Minibinder recognition of a TonB C-terminal domain

A surface that mixes positive charges with small apolar patches poses a double problem: a partner must cover the hydrocarbon without leaving the neighboring polar groups unsatisfied. The site studied here, on a TonB C-terminal domain-containing protein from Gammaproteobacteria, set arginines, lysine and histidines among aliphatic side chains, across helices and loops. All structures were modelled, and whether a mutation strengthened, weakened or maintained binding was assessed by computation rather than measurement.

Target sequence: MAQVKQSRKKRDRYMATLLARIESKKHYPAAARRGNVQGRIGVSFTMACNGAISNLRVNKGHALLSRAAKSAVIAAKPLPKPPKGVKCPKKIRFTMSFRLNE

Starting binder sequence: SEAAREAELDRRSNAFMDAAADRLLDRLGQKRFKRIFDAAEEVFEAVMSGRSPREPLRERLAEEGLEGDPRVRRIMRSLAREVRRLRRALAQ

Predicted complex (target, then binder):
């Protein structure tokens, strides 16, 4: 039980670091801002044990936001390698939000 | 490096798409812009794949009653030209 909880905490910490890195590369497109375009974009990719990314996909939403979400992932490369005890290869899924007035 | 090259290509493609989006927004207003901009993405995808963008663009413009709008056609043609330049640069 303690080892399972420690592994889960390590995975969650790694995931938070990875997502924060990707979020730090997000840029709101100027035309989307002017056009009052907001939304949430689903993102998925496979992370290899060396931090490499494959099968990067963004779900359909407004194309400007989908492009921006994809760009954030590309700009975040190379991703930090997962620490020992974190599963890899691993499919990563998250949602990127684009909201105005923040 | 490969990562740097990928980032440069992404940056250039986004510049084209953002400029096209800005001009379409100015021409069409927010409501029609949201619907027609998917056509700009289809143009990008077609040209990058070596396919003609003509048919998917024509279909989308017809749906919005814009087949005869010379300003929209010029914006989309300009986008196609920039994407072809990008594609040629990638081939070298």
């Amino acid at each position: 039980m303690a080892q399972v909880k420690q592994s889960r905490k390590k995975r969650d910490r790694y995931m938070a670091t990875l997502l924060a890195r990707i979020e730090s590369k997000k840029h709101y497109p100027a035309a989307a801002r002017r056009g009052n375009v907001q939304g949430r974009i689903g993102v998925s990719f496979t992370m290899a044990c060396n931090g490499a990314i494959s099968n990067l996909r963004v779900n359909k939403g407004h194309a400007l936001l989908s492009r921006a979400a994809k760009s954030a992932v590309i700009a975040a490369k190379p991703l930090p390698k997962p620490p020992k005890g974190v599963k890899c290869p691993k499919k990563i899924r998250f949602t990127m939000s684009f909201r105005l007035n923040e | 490096s490969e990562a740097a090259r990928e980032a440069e290509l992404d940056r250039r493609s986004n510049a084209f798409m953002d400029a096209a989006a800005d001009r379409l927004l100015d021409r069409l207003g927010q409501k029609r812009f949201k619907r027609i901009f998917d056509a700009a993405e289809e143009v990008f995808e077609a040209v990058m794949s070596g396919r003609s963008p003509r048919e998917p663009l024509r279909e989308r413009l017809a749906e919005e009653g814009l087949e005869g709008d010379p300003r929209v056609r010029r914006i989309m043609r300009s986008l196609a030209r920039e994407v072809r330049r990008l594609r040629r640069a990638l081939a070298q």

The 92-residue binder approached the site with its first two helices. Helix 1 ran from target K77 and I74 past S71, R67 and L64 to R34, while helix 2 met target G35, V37, H62, A63, L64 and R67. Mutations always refer to the binder, and each mutant was compared with its parent, the best design up to that point.

(1) S13Y placed a large aromatic ring on helix 1, where the serine had only grazed target R67. The mutation was predicted to be strongly deleterious. No reliable bound arrangement emerged, possibly because the space beside the arginine was too small for a ring.

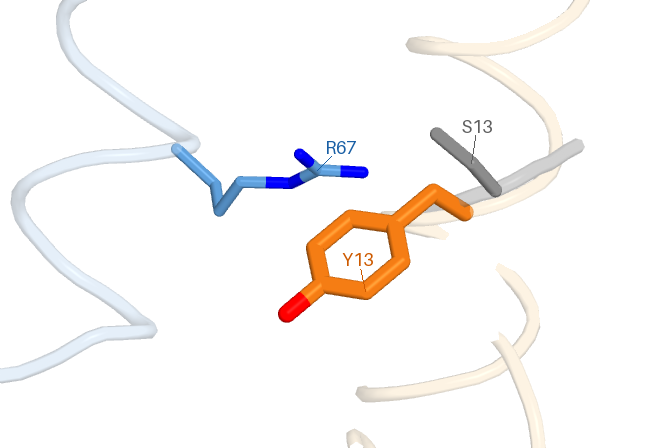
S13Y near target R67, with the old side chain in gray, the new one in orange and the target in blue. Only one of the repeated predictions is pictured each time, with dashes for its possible hydrogen bonds; the discussion ignores those that don't recur across predictions.

(2) F37Y added a hydroxyl to the helix 2 ring that rested on target H62, A63 and L64. This was predicted to stabilize the complex, and the mutant became the parent. Tyrosine kept the same partners; elsewhere, binder N14 gained packing on target R67 and binder Q30 a hydrogen bond to the target G35 backbone, while binder F33 left target L64. The hydroxyl had no evident bonding partner, so any benefit may have come from a subtle reseating of the binder.

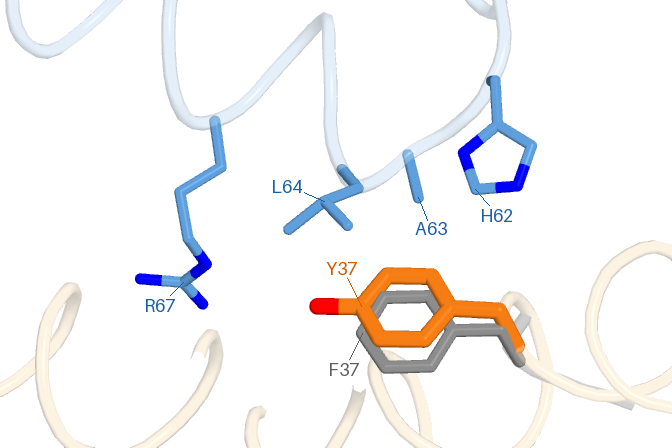
F37Y beside target H62, A63, L64 and R67.

(3) K34Y replaced a helix 2 lysine that lay against target V37 and hydrogen-bonded to the backbone of target N36. Marked destabilization of the complex was predicted. The mutant could not be placed with confidence, leaving it unclear what this loop failed to accommodate.

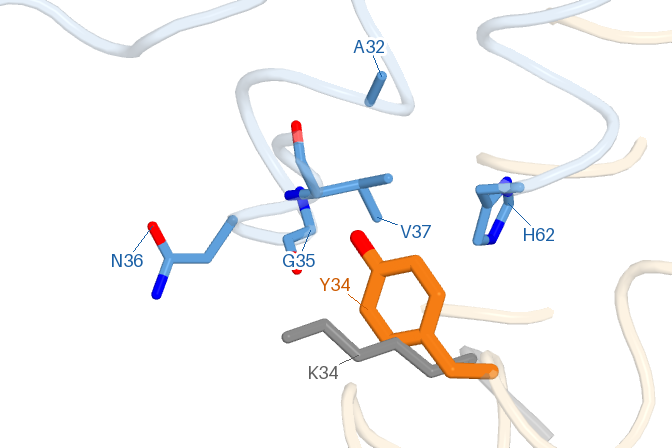
K34Y, superimposed on the parent's pose, near target A32, G35, N36, V37 and H62.

(4) Q30N/Y37I/E41W altered three helix 2 residues. Q30 had bonded to the target G35 backbone, Y37 had covered target H62, A63 and L64, and E41 had touched target A63 and formed a salt bridge with R67. The combination was predicted to be highly deleterious, and gave no dependable model. A shorter amide, a missing ring and a lost charge were all plausible causes.

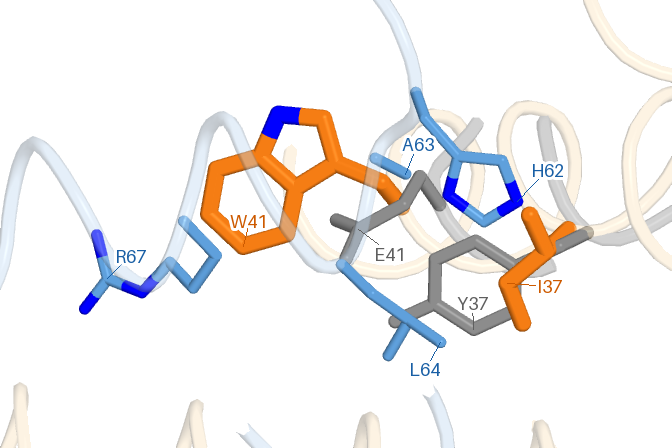
Y37I and E41W with target H62, A63, L64 and R67.

(5) D26S/Q30M/E45D changed an aspartate paired with target R34, the glutamine bonded to target G35, and a glutamate at the fringe of target R67. Together they were predicted to destabilize the complex severely. The binding mode became uncertain. Serine cannot form a salt bridge and methionine lacks glutamine's amide, but no individual mutation could be blamed.

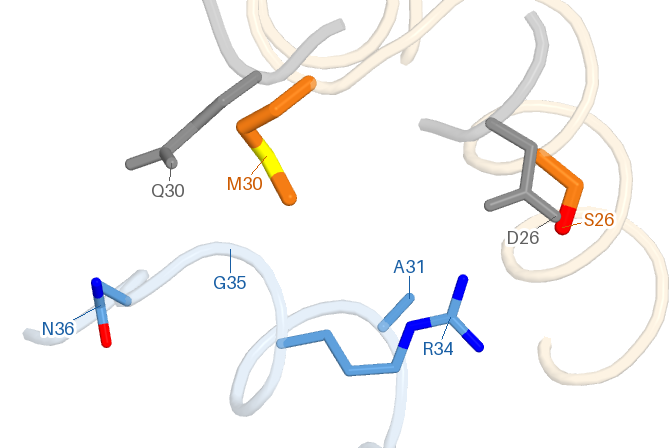
Q30M and D26S near target A31, R34, G35 and N36.

(6) D22E lengthened by one methylene a helix 1 side chain that formed a salt bridge with target R34. The change was predicted to be beneficial and was carried forward. Glutamate retained the bridge and also packed on target A31, while the hydrogen bond from binder Q30 moved from the backbone of target G35 to that of R34. The extra reach probably allowed apolar contact at no cost to charge pairing.

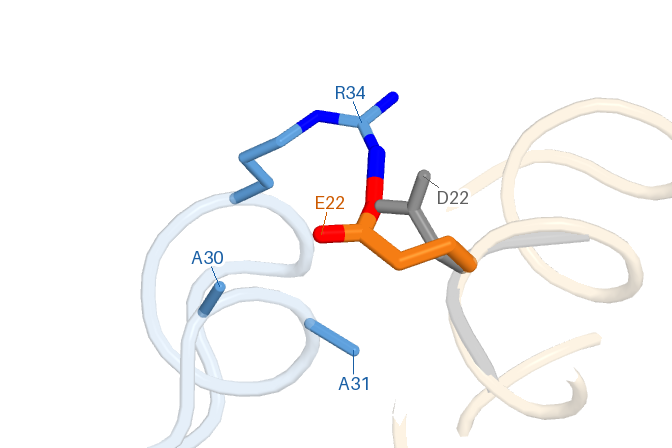
D22E beside target A30, A31 and R34.

(7) S13Q substituted a longer polar side chain for the serine, which in this parent hydrogen-bonded to target R67. The prediction was strongly deleterious, with no well-defined complex. Since a flexible amide had fared as poorly as a ring, size seemed the likelier constraint at this position.

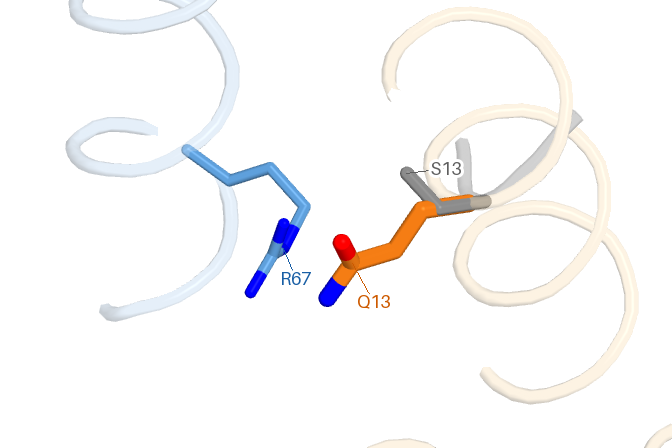
S13Q next to target R67.

(8) Y37F removed the hydroxyl from the ring lying on target H62, A63 and L64. The reversion was predicted to destabilize the complex greatly. Phenylalanine kept target A63 and L64 but lost H62, and binder N14 no longer packed on target R67; hydrogen bonds near target R34 also rearranged. This supported a preference for tyrosine, although the contacts hardly explained so large an effect, as phenylalanine had reached H62 in the starting design.

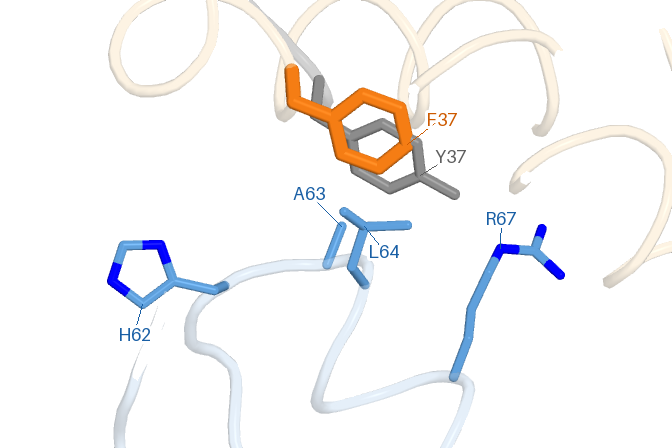
Y37F with target H62, A63, L64 and R67.

(9) E6R/D10Q/E22M exchanged three acids on helix 1. E6 had engaged target I74 and K77, D10 target S71 and I74, and E22 target A31 and R34. This mutant was predicted to be highly deleterious, and no trustworthy pose was found. Removing the salt bridges to K77 and R34 while adding a cation near the former may have spoiled the electrostatic match.

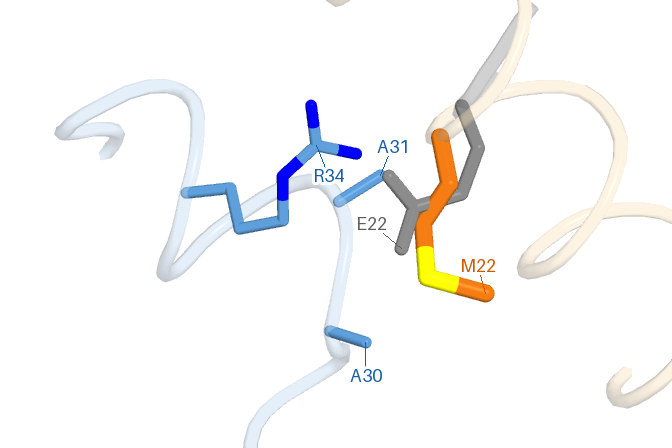
E22M, overlaid on the parent's pose, near target A30, A31 and R34.

(10) D10N neutralized the aspartate that hydrogen-bonded to target S71 and packed against S71 and I74. The mutation was predicted to be neutral, and the parent was retained. Asparagine reproduced these contacts, suggesting that shape and hydrogen bonding mattered more than charge opposite an uncharged serine.

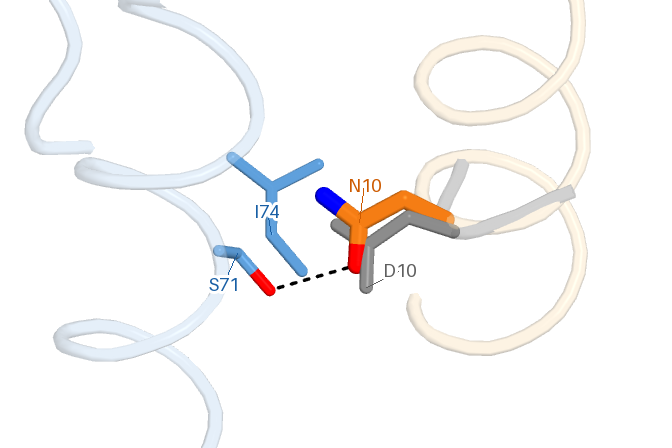
D10N beside target S71 and I74.

(11) E22Y put a phenol in place of the glutamate that touched target A31 and paired with R34. It was predicted to destabilize the complex. Tyrosine spread over target A30, A31 and R34 and hydrogen-bonded to the arginine. Binder D18 gained contacts with target P29 and A30, while binder Q30 lost its backbone bond. The broader contact apparently did not repay the loss of the salt bridge.

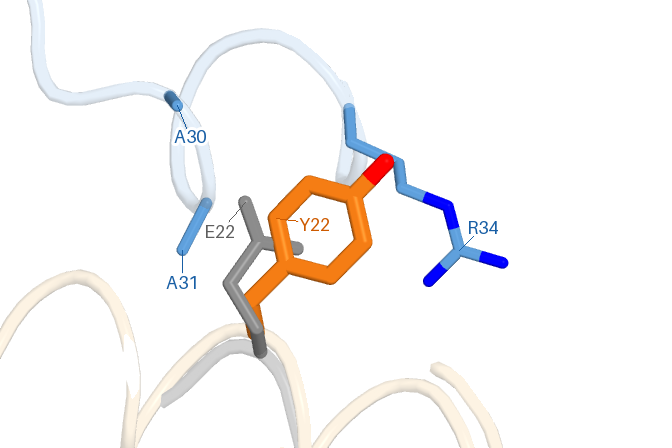
E22Y against target A30, A31 and R34.

(12) E6L/N14G/D26S removed the acids paired with target K77 and R34, along with an asparagine hydrogen-bonded to target R67 and S71. A large deleterious effect was predicted. The leucine and serine made no lasting contact, and the glycine only brushed R67. Polar anchors had thus disappeared along helix 1, and glycine may also have loosened the helix, though these contributions could not be separated.

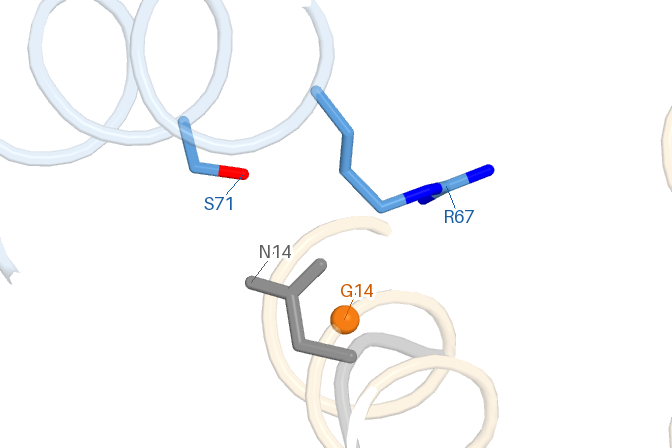
N14G near target R67 and S71.

(13) A7R/N14T/R60K changed an alanine that scarcely reached target I74, the asparagine bonded to target R67 and S71, and a helix 3 arginine with no steady target contact. The set was predicted to be beneficial and became the new parent. R7 packed on target I74 and A75 and hydrogen-bonded to the K77 backbone, T14 preserved the asparagine's contacts, and K60 stayed off the interface. The bond from binder Q30 returned to target G35. The added reach of R7 offered a plausible explanation, but no mutant isolated it.

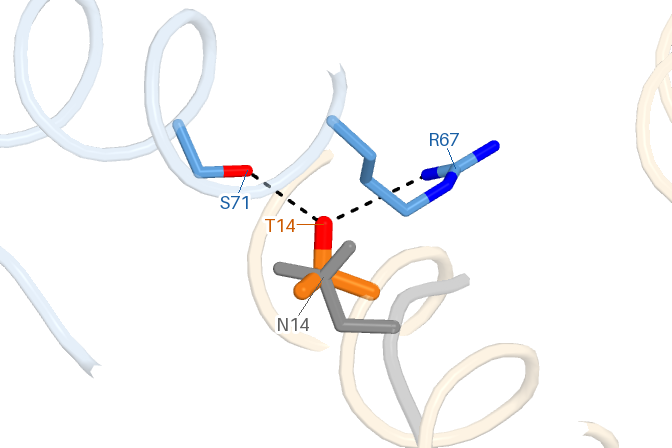
N14T with target R67 and S71.

(14) A15E/L28F/V83A involved two helix 1 residues and one on helix 4, none in sustained contact with the target. The net effect was predicted to be neutral, and the parent stood. The new side chains also stayed clear. Binder F33 gained packing on target V37, H62 and L64, perhaps offsetting contacts lost by binder R7, T14 and K34.

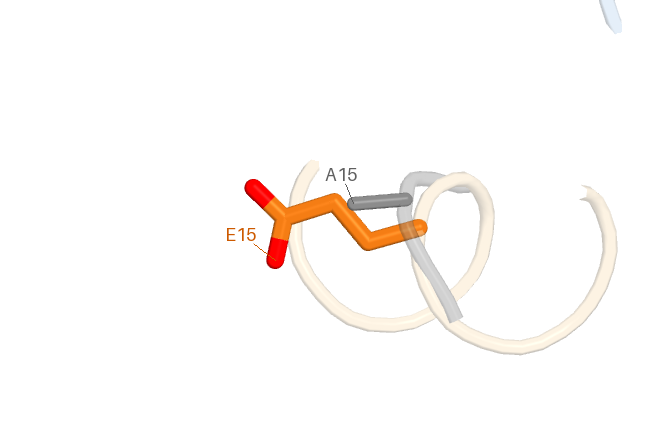
A15E, with no target residue near enough to be drawn.

(15) K34F replaced the lysine that packed on target V37 and now bonded to the backbones of target G35 and N36. Predicted stability was essentially unchanged, and the mutation was not kept. Phenylalanine lay against G35 and V37, and packing shifted elsewhere as binder T14 lost its hydrogen bonds. Apolar contact seemed able to stand in for the lysine's bonds. The poor result with K34Y might therefore have reflected its hydroxyl, although the parents differed.

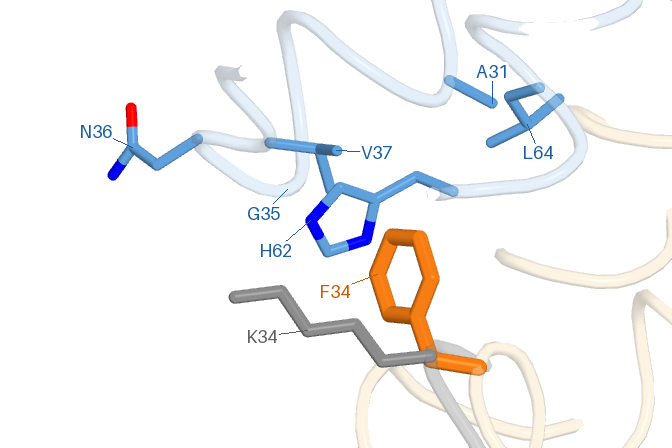
K34F among target A31, G35, N36, V37, H62 and L64.

(16) A3L/D10N/Q30L altered a helix 1 alanine away from the target, the aspartate at target S71 and I74, and the glutamine bonded to target G35. The three were predicted to be neutral overall, so the parent remained. L3 reached target K77 and P78, N10 added a bond to the S71 backbone, and L30 touched G35 without hydrogen bonding. Binder R7 lost its packing and T14 its bond to target R67, so gains and losses may have cancelled.

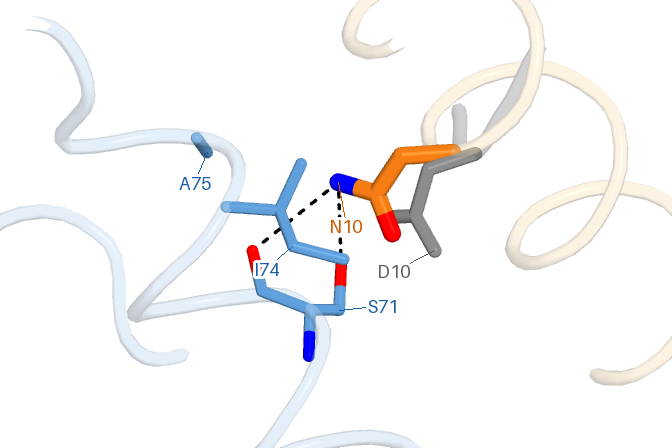
D10N near target S71, I74 and A75.

(17) R7D/L25Q/K34S affected the arginine at target I74, A75 and K77, a leucine lying on target R34 and G35, and the lysine bound to the target G35–V37 segment. The complex was predicted to be greatly destabilized, and no convincing structure resulted. Each replacement was shorter or more polar, which may have eroded packing at both ends of the site.

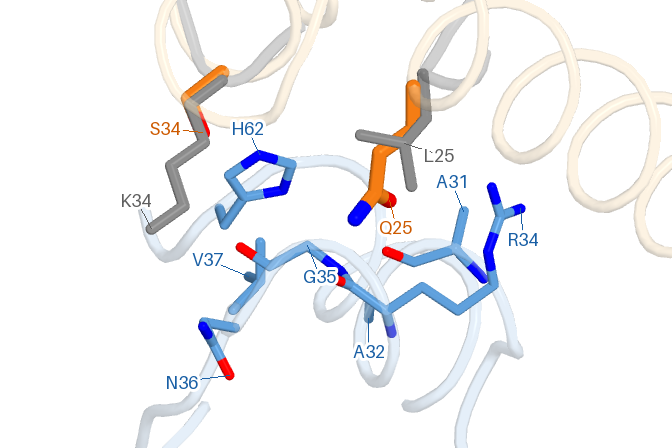
K34S and L25Q, superimposed on the parent's pose, near target A31, A32, R34, G35, N36, V37 and H62.

(18) S13F/Q30H/E41Q changed the serine bordering target R67, the glutamine at target G35, and the glutamate that touched target A63 and paired with R67. These mutations were predicted to be severely deleterious, leaving the pose unresolved. The result fitted the earlier intolerance of bulk at binder position 13, but the lost salt bridge or the histidine could also have contributed.

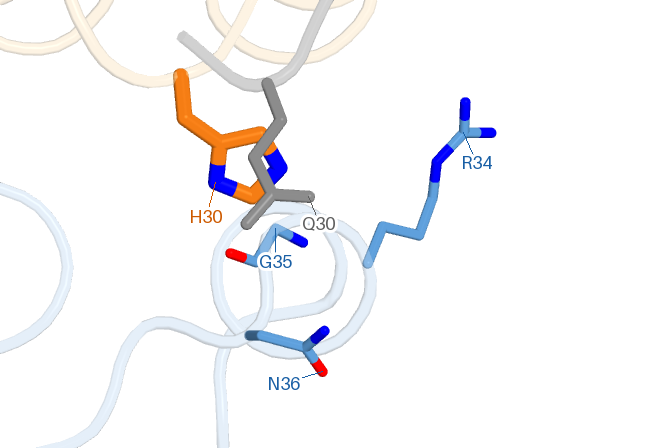
Q30H beside target R34, G35 and N36.

The best design was mutant 13, which carried A7R/N14T/D22E/F37Y/R60K relative to the start. It had a confidently modelled interface and was predicted to form a much more stable complex than the starting binder.

Final binder sequence: SEAARERELDRRSTAFMDAAAERLLDRLGQKRFKRIYDAAEEVFEAVMSGRSPREPLREKLAEEGLEGDPRVRRIMRSLAREVRRLRRALAQ

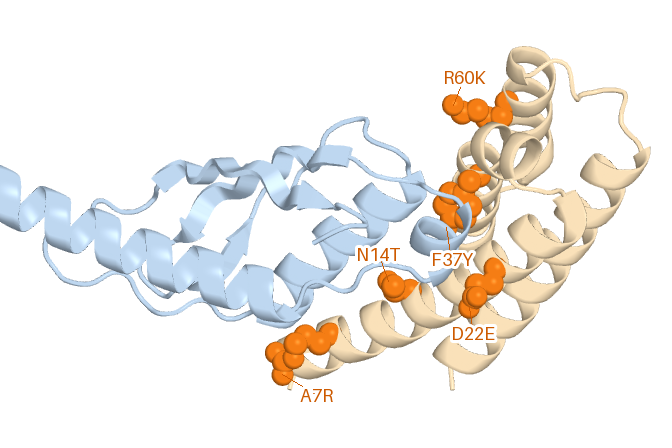
The final complex, with the target in pale blue, the binder in pale orange and the side chains that differ from the start as orange spheres.

For this target, the predictions favored acids opposite the basic side chains: binder E22 and D26 at target R34, E41 and E45 at target R67, and E6 at target K77. The evidence was clearest at position 22, where glutamate surpassed both aspartate and tyrosine; the other acids were changed only in combination.

The preferred packing residue over target H62, A63 and L64 was tyrosine at binder position 37, with binder M17, A21, L25 and F33 providing further apolar contact in the final model. Compact hydrogen-bonding side chains suited target S71 and R67: aspartate or asparagine at binder position 10, and threonine or asparagine at 14. Arginine at 7 reached target I74, A75 and K77, though its separate value was untested. Along the target G35–V37 segment, binder position 34 accepted lysine or phenylalanine, and position 30 glutamine or, in one combination, leucine.

The predictions argued against enlarging binder S13, placing tyrosine at position 34, removing the hydroxyl of Y37, or giving up salt bridges, even in exchange for a broader contact surface.